Side-chain changes in a nanobody modelled against a DUF1617 family protein

The target was a DUF1617 family protein from Bacillaceae, with the sequence: MNVSIKHAYLGQVTSLLFDLALKGKESRHRTRFIKLLTERSQDVEEQRKALAEEHAEKDSDGKPAVENEKYVIVDQQAFHDDYEELLNESFVIDGGDHQEMLKTIKRVLDECDKNFSGQEAVVYDYICEQFEGGDE

The starting nanobody, numbered sequentially along its chain, was: QVQLQESGGGLVQPGGSLRLSCAASGSDFLIYRMGWYRQAPGKQREQVATIVGVDNTKYADSVKGRFTISRDNAKNTVYLQMNSLKPEDTAVYYCNAIFFDKDDKLSESWGQGTQVTVSS

This is the structural model for those sequences.
Amino acid sequence: MNVSIKHAYLGQVTSLLFDLALKGKESRHRTRFIKLLTERSQDVEEQRKALAEEHAEKDSDGKPAVENEKYVIVDQQAFHDDYEELLNESFVIDGGDHQEMLKTIKRVLDECDKNFSGQEAVVYDYICEQFEGGDE
Amino acid sequence: QVQLQESGGGLVQPGGSLRLSCAASGSDFLIYRMGWYRQAPGKQREQVATIVGVDNTKYADSVKGRFTISRDNAKNTVYLQMNSLKPEDTAVYYCNAIFFDKDDKLSESWGQGTQVTVSS
Repeated sequence: MNVSIKHAYLGQVTSLLFDLALKGKESRHRTRFIKLLTERSQDVEEQRKALAEEHAEKDSDGKPAVENEKYVIVDQQAFHDDYEELLNESFVIDGGDHQEMLKTIKRVLDECDKNFSGQEAVVYDYICEQFEGGDE
Repeated sequence: QVQLQESGGGLVQPGGSLRLSCAASGSDFLIYRMGWYRQAPGKQREQVATIVGVDNTKYADSVKGRFTISRDNAKNTVYLQMNSLKPEDTAVYYCNAIFFDKDDKLSESWGQGTQVTVSS
């Protein structure tokens, strides 16, 4: 089983899973899964900072110009296009050593009786879809 | 197990700013849900802001646009930047962590609190 999650969804999936009332094996596997998502989210944030620096205006010393603790971006659209590409890339969690964890998360999602509305319902539908394709 | 220590409180004039810090002990800070709560005299403790993961944040309506929660995972520290302070923001501010303990049960820790006073 392999599960693929777009970078844009990592934070929202993490928050959704954190809020589930679980115990025993379900809680342990949810905790491990959240750790993987959060570690990747930190890596994605580091990549965003590198993109922002790449697009930053350079000062007279060739260093990135900074205003209000943020890089001054030369071409906002170019930066946003690169960042959107990064967000549409996916984190792939290979079954391998994670196979039992992924099976547990799929069951937790399939058997979830919590009511979701608005954006949380969108996130729930999204993550459920990622686990449906993973059985293949 | 998880210990929390707040700092950065004080006396400030209306319209002013303060930055609160909360240092957390523990090895799994990255996956804690961190939060700030406050309690004014004679009132119940209320949630001000929470953060899950890198940047999944939630705010009380009364502070949206004025307060920002953030975290520095390298320093095991969460911050509350408070701008445009008003007298009604006067309270003891508490840092909170929700985490999974060694038995993978949801557990909660609180700091001792730091006083914020907004007065002219």

All structures and binding effects described here were computed, and none was measured.

The first mutant, D28Y+I31L, altered CDR1 of the starting nanobody, which had no reliably placed contacts with the target. Computed binding went down. The mutant could not be positioned with confidence either, so no contact explained the decline, and the starting sequence remained the working design.

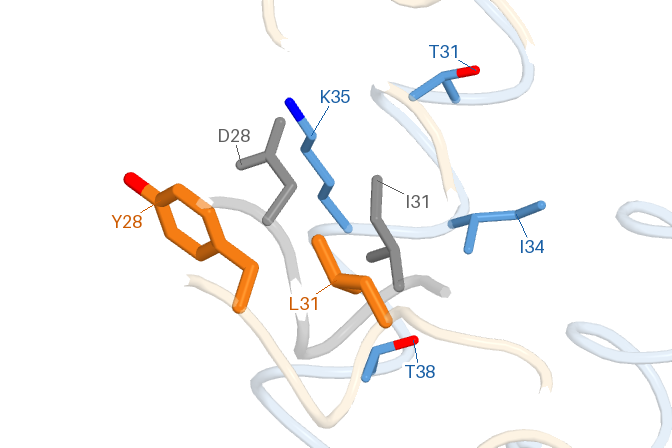
D28Y+I31L with target T31, I34, K35 and T38; in close-ups, old side chains are gray, new ones orange and target residues blue. Each close-up shows one of several predicted models, with close polar atoms joined by dashes; the text goes by what most predictions agree on, which may be fewer bonds.

L30I exchanged a CDR1 leucine, whose partners were likewise uncertain, for its isomer. The predicted effect was about neutral. Moving the branch point of the side chain left the binding mode unresolved, and leucine was retained.

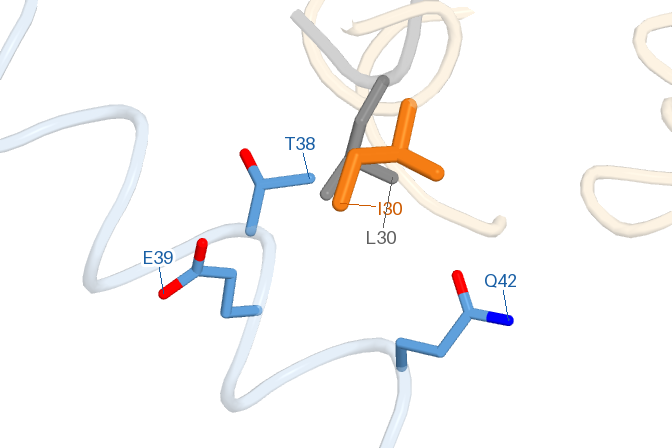
L30I with target T38, E39 and Q42.

N56F replaced a small polar CDR2 residue that had no dependable contacts. It was predicted to boost binding and became part of the working design. The new ring lay against target G11, Q12 and S15. Glycine and serine leave a helix face relatively open, and a flat hydrophobic side chain probably found room there to anchor the loop.

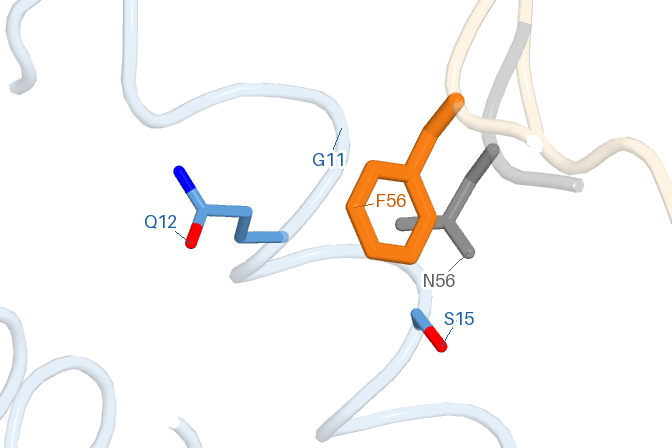
N56F with target G11, Q12 and S15.

G53Q added a side chain in CDR2 where glycine had only grazed target T38. Computed binding went up sharply, and the mutation was carried forward. The nanobody shifted, with Q53 resting against target T14, T38 and S41 and hydrogen bonding to both threonines and the backbone of G11. Binder Y32 gained contact with target T14, F18 and I34, while binder I31 left T38. Glutamine apparently filled an empty space between two helical segments and supplied an amide suited to the hydroxyl groups lining it.

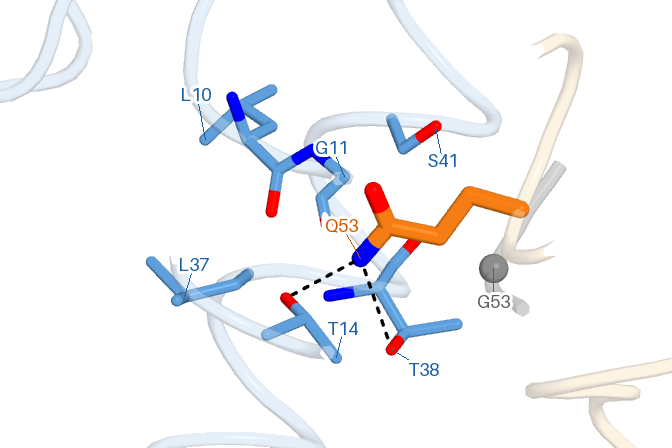
G53Q with target L10, G11, T14, L37, T38 and S41.

F56H changed the ring that covered target G11, Q12 and S15. The mutant was inferior by the score and was discarded. Histidine kept G11 and Q12 but lost S15, and binder Y32 drew away from target T14 and I34. Although binder R33 gained a salt bridge to target D19, the smaller, more polar ring seemed to cover this surface less well.

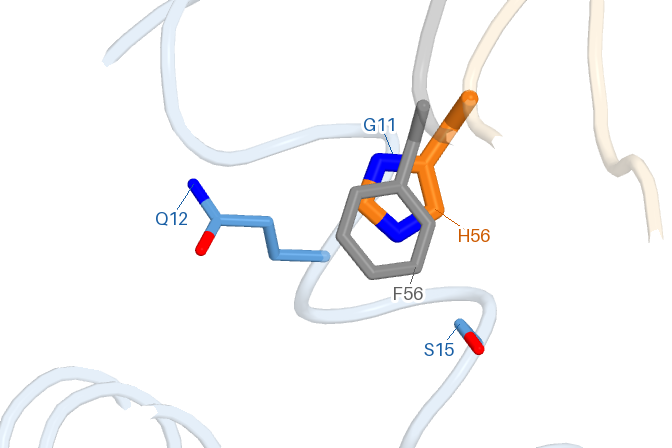
F56H with target G11, Q12 and S15.

In F100Q, the residue replaced was a CDR3 phenylalanine lying against target T31, I34 and K35. The predicted effect was strongly negative, so F100 stayed. Glutamine reached T31 and K35 but not I34; elsewhere, binder L30 lost target E39, and binder Y32 and Q53 loosened against target T14. Isoleucine and the aliphatic stem of lysine offer a greasy surface, which an amide probably matched poorly.

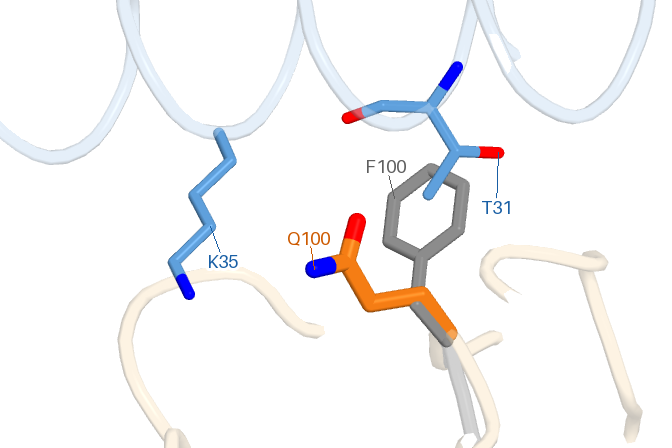
F100Q with target T31 and K35, the old binder superimposed on the new pose.

Y32F+F100N combined the removal of a hydroxyl from Y32, which touched target T14, F18 and I34, with replacement of the ring at T31, I34 and K35. The pair was computed to be unfavorable and was set aside. F32 moved toward target I34, K35 and T38, while N100 only brushed T31 and K35. Binder Q53 traded its hydrogen bond to the G11 backbone for one to S41. Poorer coverage at position 100 was a plausible cause, though the two mutations could not be separated.

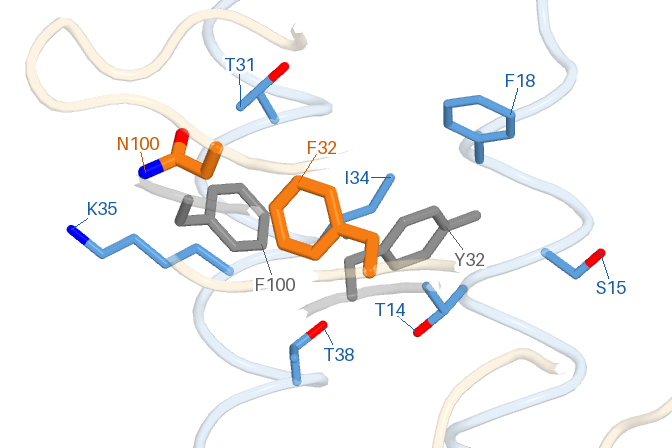
Y32F+F100N with target T14, S15, F18, T31, I34, K35 and T38.

F100N+D104Q altered both the phenylalanine at target T31, I34 and K35 and the CDR3 aspartate that lay against K35 and formed a salt bridge with it. Computed binding went down steeply, leaving the working design unchanged. The mutant had no trustworthy placement on the target. Removing hydrophobic contact and charge pairing together may have left CDR3 without a hold, but the share of each was unknown.

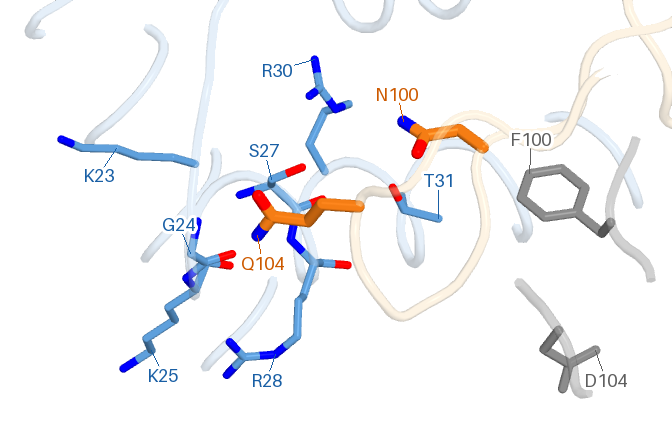
F100N+D104Q superimposed on the earlier design's pose, with target K23, G24, K25, S27, R28, R30 and T31.

F100Y added a hydroxyl to the ring that met target T31, I34 and K35. It was predicted to diminish binding and was not adopted. The pose shifted, and Y100 instead lay against target F18 and R30, hydrogen bonding to the backbone of F18 and L20. Binder I31 took up I34 and K35, while binder Y32 lost target T14 and F18. Aromatic character alone was thus insufficient: the hydroxyl may have drawn the ring toward polar partners at the expense of the existing fit.

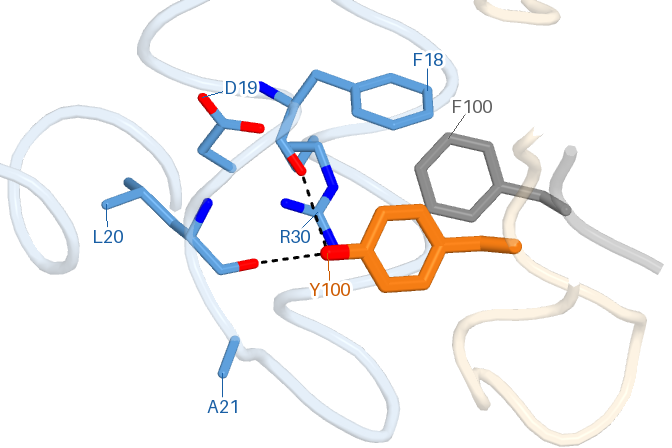
F100Y with target F18, D19, L20, A21 and R30, the old binder superimposed on the new pose.

Y32P+T57K replaced the CDR1 tyrosine at target T14, F18 and I34, along with a CDR2 threonine that had no persistent target contact. This mutant was far superior by the score and became the working design. P32 sat against target F18 and T38, whereas K57 also lacked a steady partner. Binder L30 gained target K35, binder V52 gained S15, and Q53 rested against G11 while giving up its hydrogen bond to that backbone. A compact, rigid proline may have let the loops settle closer, although an indirect contribution from K57 could not be excluded.

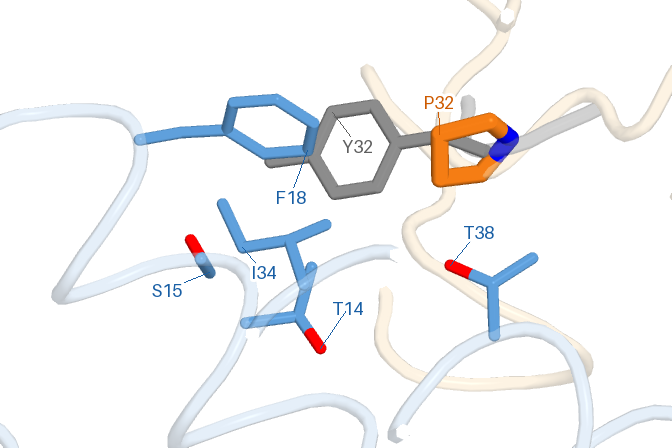
Y32P with target T14, S15, F18, I34 and T38.

P32G removed the proline ring from its place against target F18 and T38. The change was computed to be highly unfavorable, and proline was kept. Glycine made only glancing contact with T38, and binder Q53 lost its contacts with target G11 and T14, including the hydrogen bond to T14. Lost nonpolar surface and a more flexible backbone could both have unsettled the neighboring loop.

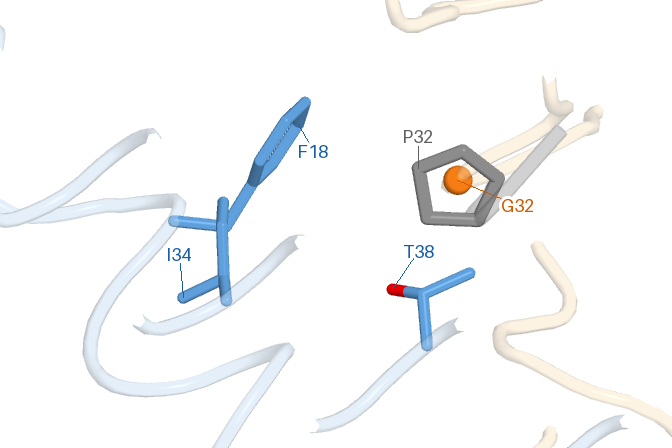
P32G with target F18, I34 and T38.

V52T+F56H made two CDR2 residues more polar: V52, which touched target G11, T14, S15 and F18, and F56, which touched G11, Q12 and S15. The predicted effect was severely negative, and neither mutation was kept. No reliable arrangement of the complex emerged. Threonine is about the size of valine, so added polarity along this helix face was a likely problem, but F56H had already been unfavorable alone and the cost of V52T was not isolated.

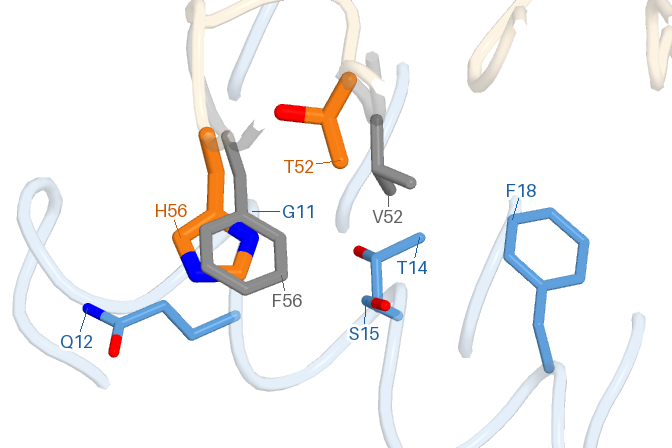
V52T+F56H with target G11, Q12, T14, S15 and F18.

P32L+Q53L put leucine in place of both the proline at target F18 and T38 and the glutamine that contacted G11, T14, T38 and S41 and hydrogen bonded to the threonines. Computed binding was essentially unchanged, and the working design stood. L32 met target T14, F18 and I34, while L53 covered the glutamine's former partners and added L10. Binder N73 gained a hydrogen bond to target E45, but binder D72 approached the like charge of target E69. Nonpolar filling may have substituted for the hydrogen bonds of Q53, although opposing effects of the two mutations could also have cancelled.

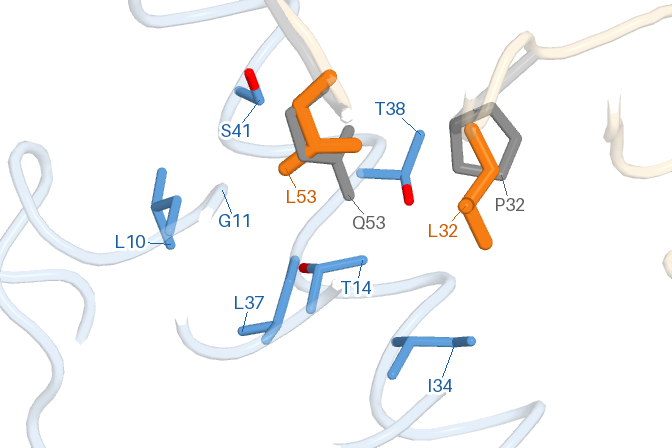
P32L+Q53L with target L10, G11, T14, I34, L37, T38 and S41.

V54L lengthened a CDR2 side chain that touched only target E45. Computed binding went down, so valine was retained. Leucine reached target L10, S41, V44 and E45, and its backbone hydrogen bonded to E45; binder R71 and N73 also engaged that glutamate. However, binder L30 lost target K35, V52 lost S15 and Q53 lost G11. The extra bulk probably won peripheral contacts by disturbing the central fit.

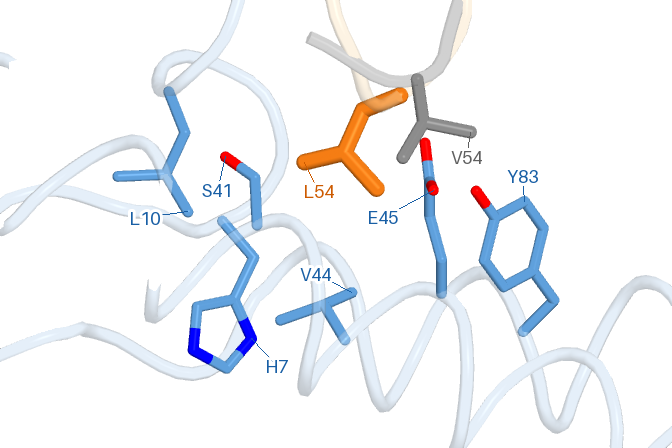
V54L with target H7, L10, S41, V44, E45 and Y83.

V52M placed a longer, unbranched side chain where valine met target G11, T14, S15 and F18. It was predicted to diminish binding greatly and was discarded. Methionine kept G11, T14 and S15 but lost F18, and the adjacent Q53 came away from G11 and T14, losing a hydrogen bond. Hydrophobicity alone did not appear to suffice at a site that seemed to need valine's compact shape.

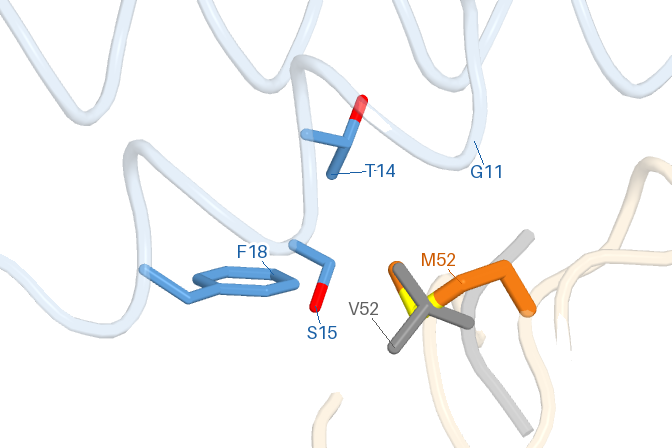
V52M with target G11, T14, S15 and F18.

V54L+D104L changed the valine at target E45 together with the aspartate paired with target K35. The mutant was markedly inferior by the score and was not carried forward. L54 made the same contacts as it had alone, and L104 still touched K35 but could form no salt bridge. Binder V52 lost target T14 and S15, and binder D55 came close to the like-charged E45. Because the decline exceeded that of V54L alone, the charge at position 104 probably mattered.

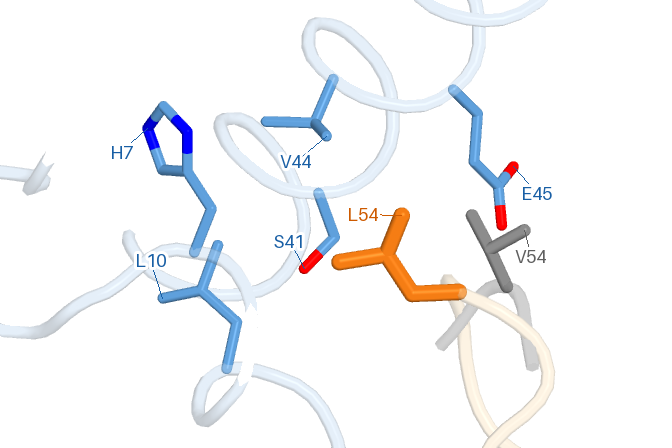
V54L with target H7, L10, S41, V44 and E45.

The best design overall carried Y32P+G53Q+N56F+T57K. It was far superior to the start by the score and had a confidently predicted interface. Its sequence was: QVQLQESGGGLVQPGGSLRLSCAASGSDFLIPRMGWYRQAPGKQREQVATIVQVDFKKYADSVKGRFTISRDNAKNTVYLQMNSLKPEDTAVYYCNAIFFDKDDKLSESWGQGTQVTVSS

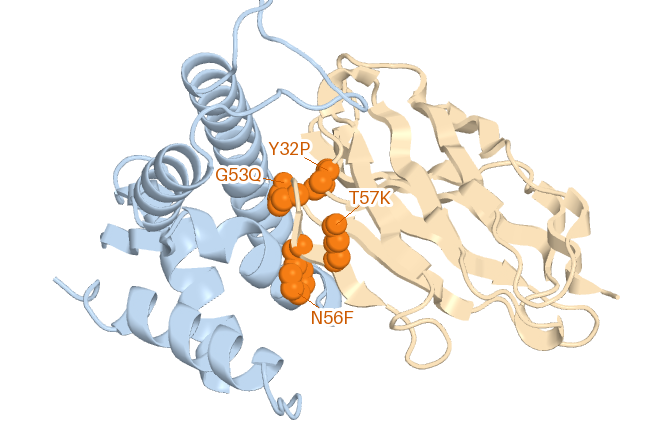
The whole final complex, with the target pale blue, the binder pale orange and side chains that differ from the start as orange spheres.

The predictions favored a binder that fitted closely across two helical segments of the target. Along target G11 to F18, they preferred a compact nonpolar V52 and a hydrophobic ring at binder position 56. Between the segments, position 53 needed a side chain able to reach target T14, T38 and S41; glutamine served, and leucine was tolerated alongside L32. Position 32 favored proline over glycine against target F18 and T38. At target T31, I34 and K35, phenylalanine was the best residue tried at position 100, supported by a negative charge at 104 to pair with K35. Binder L30 along target K35 to Q42, binder R33, I98 and L106 around target F18, and a salt bridge from binder K58 to target D19 completed the modelled interface, though their individual value was not established.

The predictions argued against glycine at 32 or 53, longer side chains at 52 or 54, polar replacements at 56 or 100, and loss of the charge at 104. A salt bridge from binder R33 to target D19 recurred in several unfavorable mutants, suggesting that new peripheral contacts were worth little when the central fit around target G11, T14, S15 and F18 was loosened.